Engineer: The target is a ketosteroid isomerase-like protein from Paraburkholderia: MEQKIREMLSAIDRQDMSAFGKFLADDARFVFGNGEAIHGRESIVSVVTSVLQSLTSIAHTAQRFWSLDGVAICEGRVLYVDGLRQKLDAPFVDVLDINAHGLITDYRVYVDASQLNRPQ

The starting design is a 93-residue minibinder: SEHVKRMRKIIRELEKAIKEARKFGMNRLADRAQRLVDFLERKLKNGEELSFWEYILLLFQLHLTEGKEEKAKEAAKKLGGEEAAKVYAELNN

In silico complex, binder last:
């Protein structure tokens, strides 16, 4: 499970959206923060691709992992660099529901938006 | 400024998506997107900038709205009539 999540985050960081999509169940759900849920692998890949294309880069540093009974949690830091060259380094937690086939059915992303971890 | 240009670009894209969503009767989706236009217009009038998190959340909602609009257009072409209207209703939720 840990290796699978590291591989998925690596795919996102490379903007390899074909590889990212292969981690998702066909009927997966994705939520970023308190935003509206995105339903379906195709829609998730399309929306996430477009968001990432608006950034200069994204980089995850996964630090700790937990898994039990089809739920996995990854905690770490994420660095965003936007198209205006502003940087944000923030702690994140991903909560993942994973089916019996090893595919993600629910992907919830929580990132601390506080300015305490502002990149300098 | 670059921040003003960024906000105006997002407004234009949201307004285009809102117009299309209303054509399919997806008024709940369009109203959610319109609230983001109103938020951006207030920032522009007040000389404010988007925080990074505001920007990312706006991008997610913008692209979600555009994706639902595109699915509605496909349903209109392929299904038509009552079957397409069922798709619009689902997308409008």
């Amino acid at each position: 499970m840990e290796q699978k999540i590291r591989e998925m985050l690596s795919a996102i960081d490379r903007q390899d959206m074909s590889a990212f999509g292969k981690f998702l169940a066909d009927d997966a759900r994705f939520v970023f923060g308190n935003g509206e849920a995105i339903h379906g692998r195709e829609s998730i890949v399309s929306v996430v691709t477009s968001v990432l294309q608006s950034l200069t880069s994204i980089a995850h540093t996964a630090q700790r992992f937990w898994s039990l009974d089809g739920v996995a949690i990854c905690e770490g830091r994420v660095l965003y660099v936007d198209g205006l060259r502003q940087k944000l380094d923030a702690p994140f937690v991903d909560v993942l529901d994973i089916n019996a086939h090893g595919l993600i059915t629910d992907y919830r992303v929580y990132v601390d938006a506080s300015q305490l971890n502002r990149p300098q | 400024s670059e921040h003003v240009k960024r906000m105006r670009k997002i407004i234009r894209e949201l307004e285009k998506a809102i117009k299309e969503a209303r054509k399919f009767g997806m008024n709940r989706l369009a109203d959610r997107a319109q609230r983001l236009v109103d938020f951006l217009e207030r920032k522009l009038k007040n000389g404010e900038e988007l925080s990074f998190w505001e920007y990312i959340l706006l991008l997610f909602q913008l692209h979600l709205t555009e994706g639902k609009e595109e699915k509605a257009k496909e349903a209109a072409k392929k299904l038509g009539g009552e079957e397409a209207a069922k798709v619009y209703a689902e997308l409008n939720n």

Where do the two meet?

Analyst: Every structure and outcome here is a computed prediction, and none comes from an assay. The binder's third helix lies across a largely hydrophobic patch that includes the target's Phe30, Phe32, Val47, Val51 and Tyr80. Its first helix reaches target Asp82 and Leu84, while its second and third both supply polar partners for target Glu36.

Engineer: With the start as our working design, what does H3R do?

Analyst: It scores far below the start. His3, in the first helix, rests against target Leu84, and with arginine no reliable complex is predicted. A long, charged side chain may be hard to accommodate beside that loop.

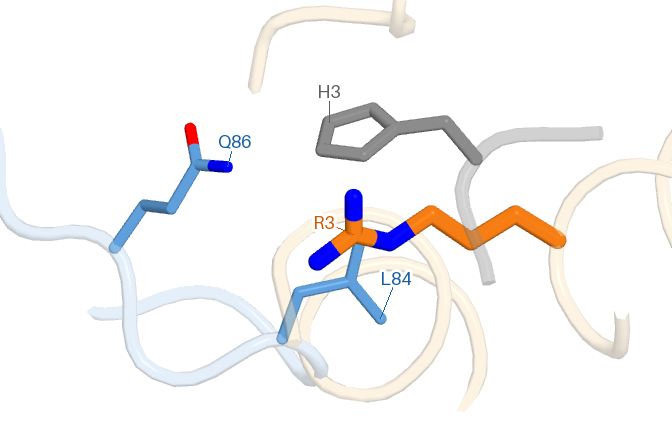
H3R overlaid on the earlier pose near target Leu84 and Gln86, with the old side chain gray, the new one orange and target residues blue. Here and below, any dashes link polar atoms that lie close in one sampled model; the text goes by what most predictions agree on, which may be fewer bonds.

Engineer: And R6K, a turn along the same helix?

Analyst: That mutant scores below the working design. Arg6 forms a salt bridge with target Asp82 and touches Leu84, whereas the lysine version has no dependable placement. The charge is retained, so arginine's reach or its broad guanidinium group probably matters.

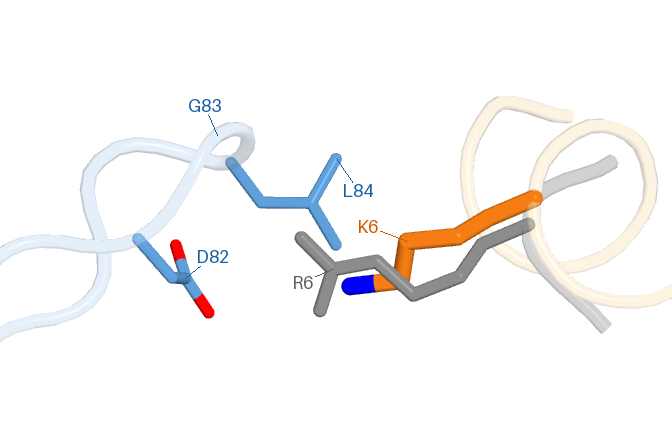
R6K beside target Asp82, Gly83 and Leu84.

Engineer: What about Q61V, in the third helix?

Analyst: It scores far below. Gln61 hydrogen-bonds to target Glu36, which a valine side chain cannot do. The mutant's pose is uncertain, but leaving a carboxylate beside a nonpolar group is a plausible cost.

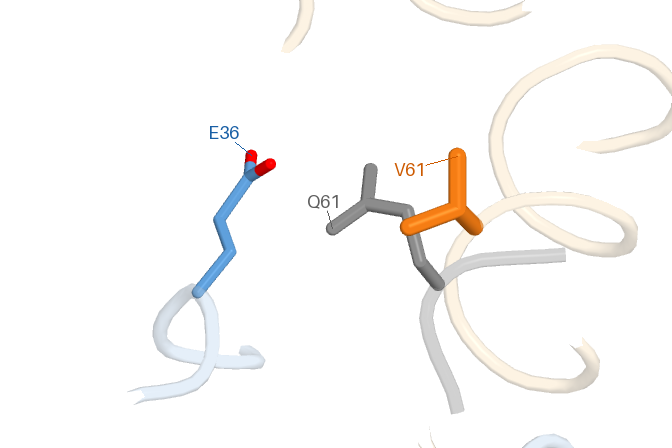
Q61V overlaid on the earlier pose, next to target Glu36.

Engineer: How does F60L fare?

Analyst: This substitution scores far below the working design. Phe60, midway along the third helix, sits among target Phe30, Phe32, Val47 and Val51. Leucine yields no convincing complex, perhaps because it is too small to replace the ring in that hydrophobic cluster.

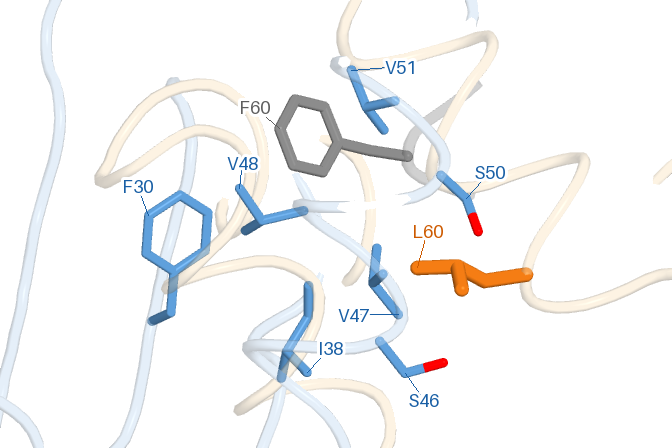
F60L overlaid on the earlier pose, with target residues including Phe30, Val47 and Val51.

Engineer: And L64V, one turn further on?

Analyst: Valine scores below leucine. Leu64 lies against target Glu36 and Ile38, and the mutant cannot be placed with confidence. Being a carbon shorter, valine may fall short of that surface.

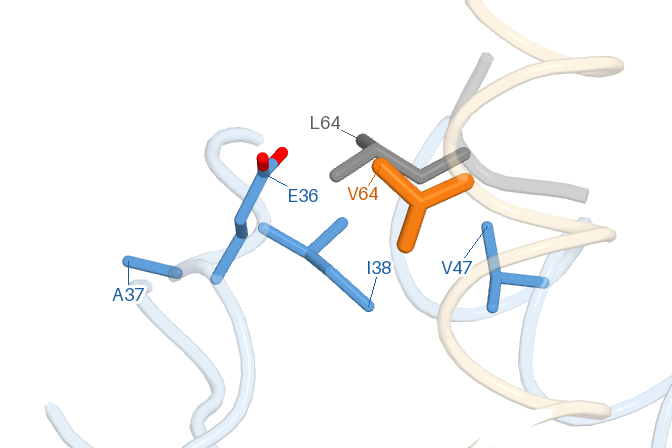
L64V near target Glu36, Ile38 and Val47.

Engineer: What happens with L57W?

Analyst: The mutant scores far below the working design. Leu57, in the third helix, meets the ring of target Phe32. There is no trustworthy pose for tryptophan, so crowding by its bulky indole is only an inference.

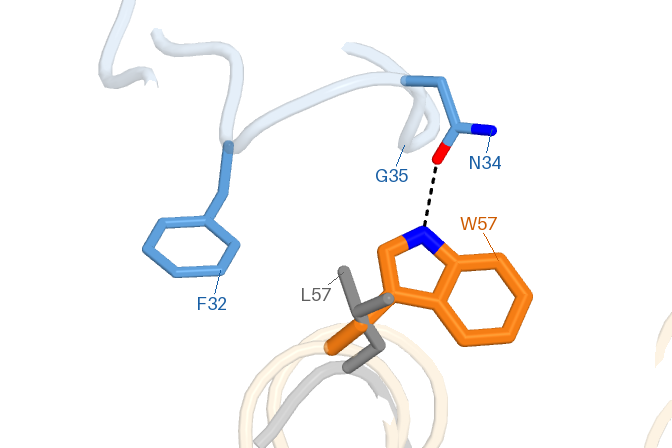
L57W beside target Phe32, Asn34 and Gly35.

Engineer: F52Y adds a hydroxyl near the start of that helix. How does it compare?

Analyst: It scores far below. Phe52 nestles among target Leu55, Tyr80, Asp82 and Leu88, while the tyrosine mutant finds no clear placement. The hydroxyl may lack room, or be buried without a hydrogen-bond partner.

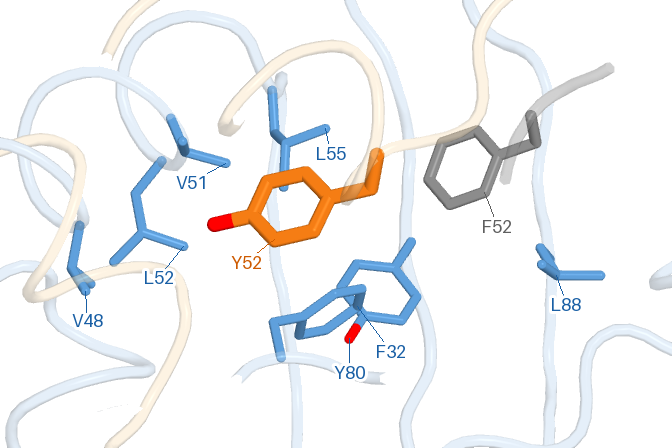
F52Y overlaid on the earlier pose, with target residues including Leu55, Tyr80 and Leu88.

Engineer: What does L57M give?

Analyst: It scores above the start and becomes the working design. Methionine keeps leucine's contact with target Phe32, and the neighbouring binder residue Ile56 picks up target Leu55. A flexible, unbranched chain may settle against the ring more easily than either leucine or tryptophan.

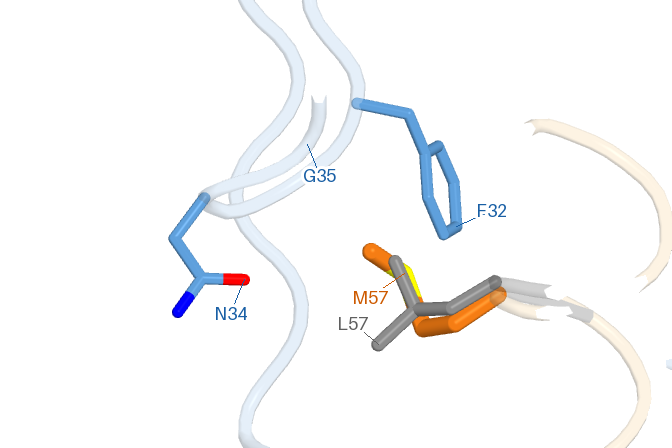
L57M beside target Phe32, Asn34 and Gly35.

Engineer: With Met57 in place, what about F60W?

Analyst: That scores far below the working design. Phe60 still touches target Phe30, Phe32, Val47 and Val51, and tryptophan leaves the complex poorly defined. The larger ring seems difficult to fit in this version of the binder.

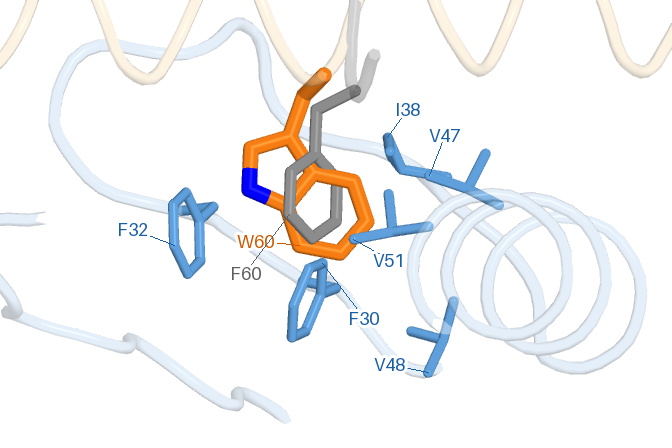
F60W among target Phe30, Phe32, Val47 and Val51.

Engineer: And L59W, next door?

Analyst: It also scores far below. In the working design Leu59 leans on Val51 in a target helix. The mutant has no reliable pose, possibly because an indole takes more space than the two helices leave between them.

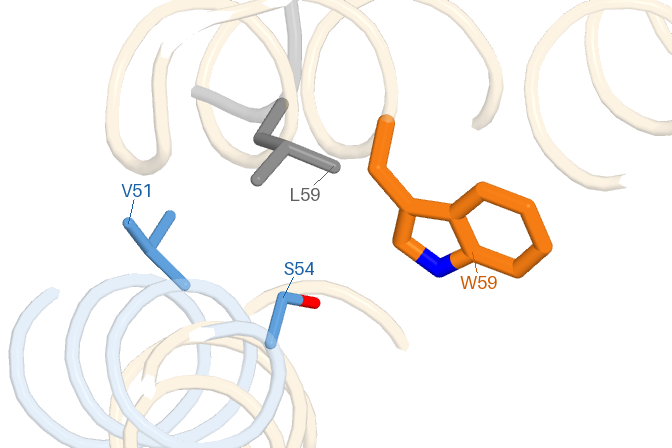
L59W overlaid on the earlier pose, by target Val51 and Ser54.

Engineer: How does F60V come out?

Analyst: Valine scores far below phenylalanine, and no credible arrangement emerges. It probably cannot span the gap from target Phe30 and Phe32 to Val47 and Val51 as the ring does, which agrees with the leucine result.

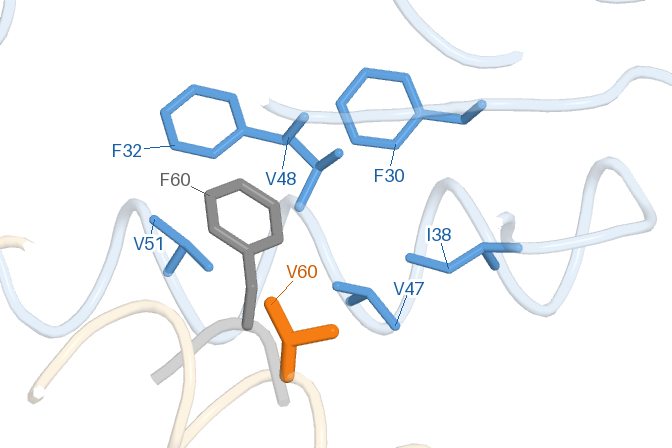
F60V among target Phe30, Phe32, Val47 and Val51.

Engineer: What about L59G?

Analyst: The mutant scores far below the working design. Glycine removes the side chain that met target Val51 and may also loosen the helix, although the pose is too uncertain to tell. Taken with tryptophan, this suggests that position 59 suits a medium-sized side chain.

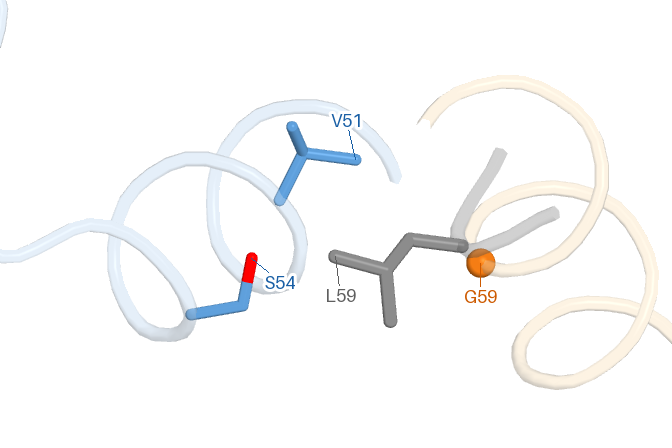
L59G opposite target Val51 and Ser54.

Engineer: And L64I?

Analyst: Isoleucine scores above leucine, so it joins Met57 in the working design. It keeps the contacts with target Glu36 and Ile38 and adds Val47. Valine also branches at the beta carbon yet scores below, so the benefit probably needs both that branching and the extra carbon.

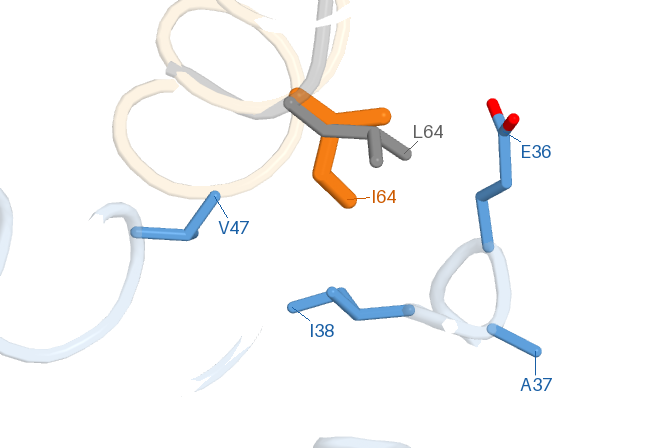
L64I near target Glu36, Ile38 and Val47.

Engineer: S51L is in the loop before the third helix. What does it do?

Analyst: It scores about level with the working design and is not carried forward. Ser51 has no lasting contact with the target, while leucine reaches target Asn117. That added touch on a polar side chain brings no evident benefit.

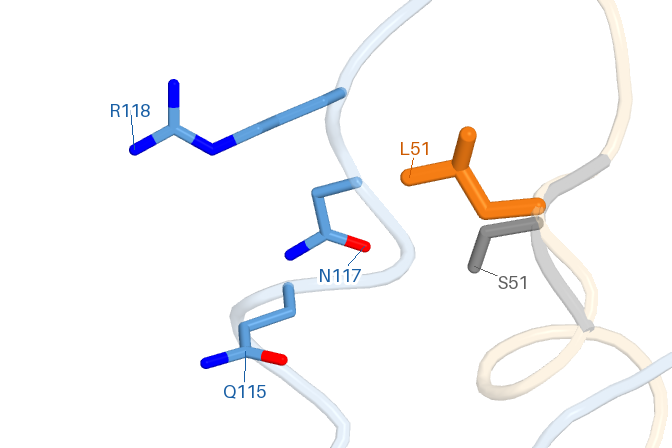
S51L near target Gln115, Asn117 and Arg118.

Engineer: What about G67L, further along the third helix?

Analyst: This mutant scores above the working design and replaces it. Gly67 makes no steady contact, whereas leucine lies against target Ser43 and Val47. It may fill unused space, and leucine also favors a helix more than glycine does. Either effect could contribute.

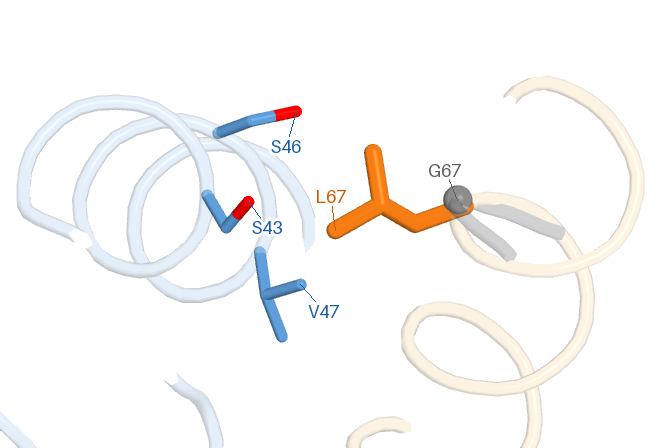
G67L opposite target Ser43, Ser46 and Val47.

Engineer: How does F52L compare?

Analyst: It scores above, and the working design takes Leu52. Like phenylalanine, leucine touches target Tyr80, Asp82, Gln86 and Leu88, but it gives up Leu55 and Val81 and adds Lys87. Elsewhere, binder Trp53 gains target Leu88 and binder His63 gains Val47, while binder Tyr55 loses target Asp82 and binder Leu67 loses Val47. The smaller side chain may let the helix reseat, consistent with tyrosine being too large.

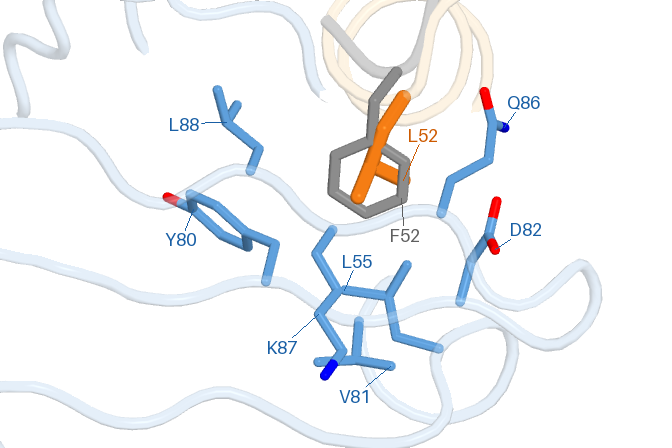
F52L with target residues including Tyr80, Asp82, Gln86, Lys87 and Leu88.

Engineer: What does F60W do on this background?

Analyst: It scores about the same as the working design, so Phe60 stays. Tryptophan retains phenylalanine's partners and adds target Val48. Binder Tyr55 gains a hydrogen bond to the backbone of target Ser54 and regains Asp82, and binder Leu67 returns to target Val47. Against that, binder His3 and Ile56 lose target Gln86 and Leu55 respectively, and binder Gln61 loses its hydrogen bond to target Glu36. These shifts may cancel out. L64I, G67L and F52L all separate this mutant from the earlier F60W, so none alone can be credited with the tolerance.

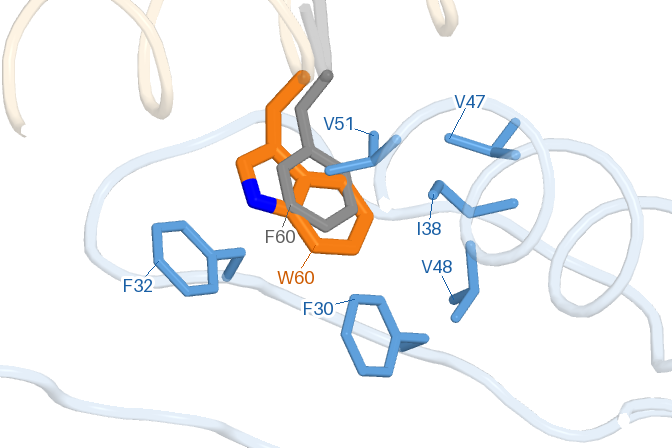
F60W with target Phe30, Phe32, Val47, Val48 and Val51.

Engineer: And H3S?

Analyst: The mutant scores roughly even, and His3 is retained. Histidine touches target Leu84 and Gln86, while serine holds neither. Binder Ile56 also loses target Leu55, and binder His63 loses target Val47. Histidine's contacts therefore look dispensable here, suggesting that arginine's penalty comes from its own size or charge, though the backgrounds differ.

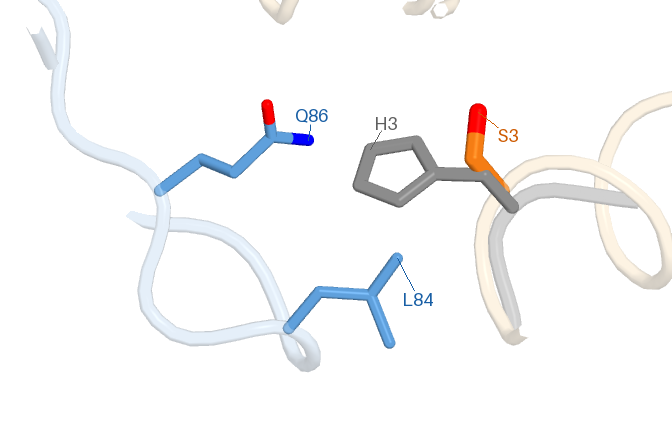
H3S beside target Leu84 and Gln86.

Engineer: Which design ranks highest overall?

Analyst: L57M/L64I/G67L/F52L, which scores far above the start and has a confidently predicted interface. Its sequence is: SEHVKRMRKIIRELEKAIKEARKFGMNRLADRAQRLVDFLERKLKNGEELSLWEYIMLLFQLHITELKEEKAKEAAKKLGGEEAAKVYAELNN

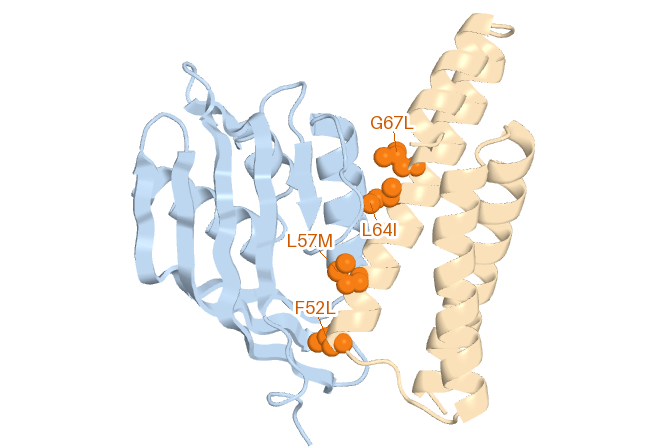
The final complex, with the target pale blue, the binder pale orange and the side chains changed by L57M/L64I/G67L/F52L as orange spheres.

Engineer: So what does this target want from a binder?

Analyst: The predictions favor a helix with a closely fitted hydrophobic face. Binder position 60 needs an aromatic ring against target Phe30, Phe32, Val47 and Val51, with phenylalanine the dependable choice and tryptophan tolerated in only one background. Around it, they favor leucine at 52, 59 and 67, flexible methionine at 57 and isoleucine at 64. Binder Trp53 and Ile56 also cover target Phe32, though no substitution tests them.

At the edges, they favor keeping binder Arg6 for target Asp82 and binder Gln61 for target Glu36. They disfavor smaller side chains at 59, 60 and 64, tryptophan at 57 or 59, tyrosine at 52 and arginine at 3. Predicted binding appears to depend more on matching each side chain's shape to its site than on adding bulk or contacts.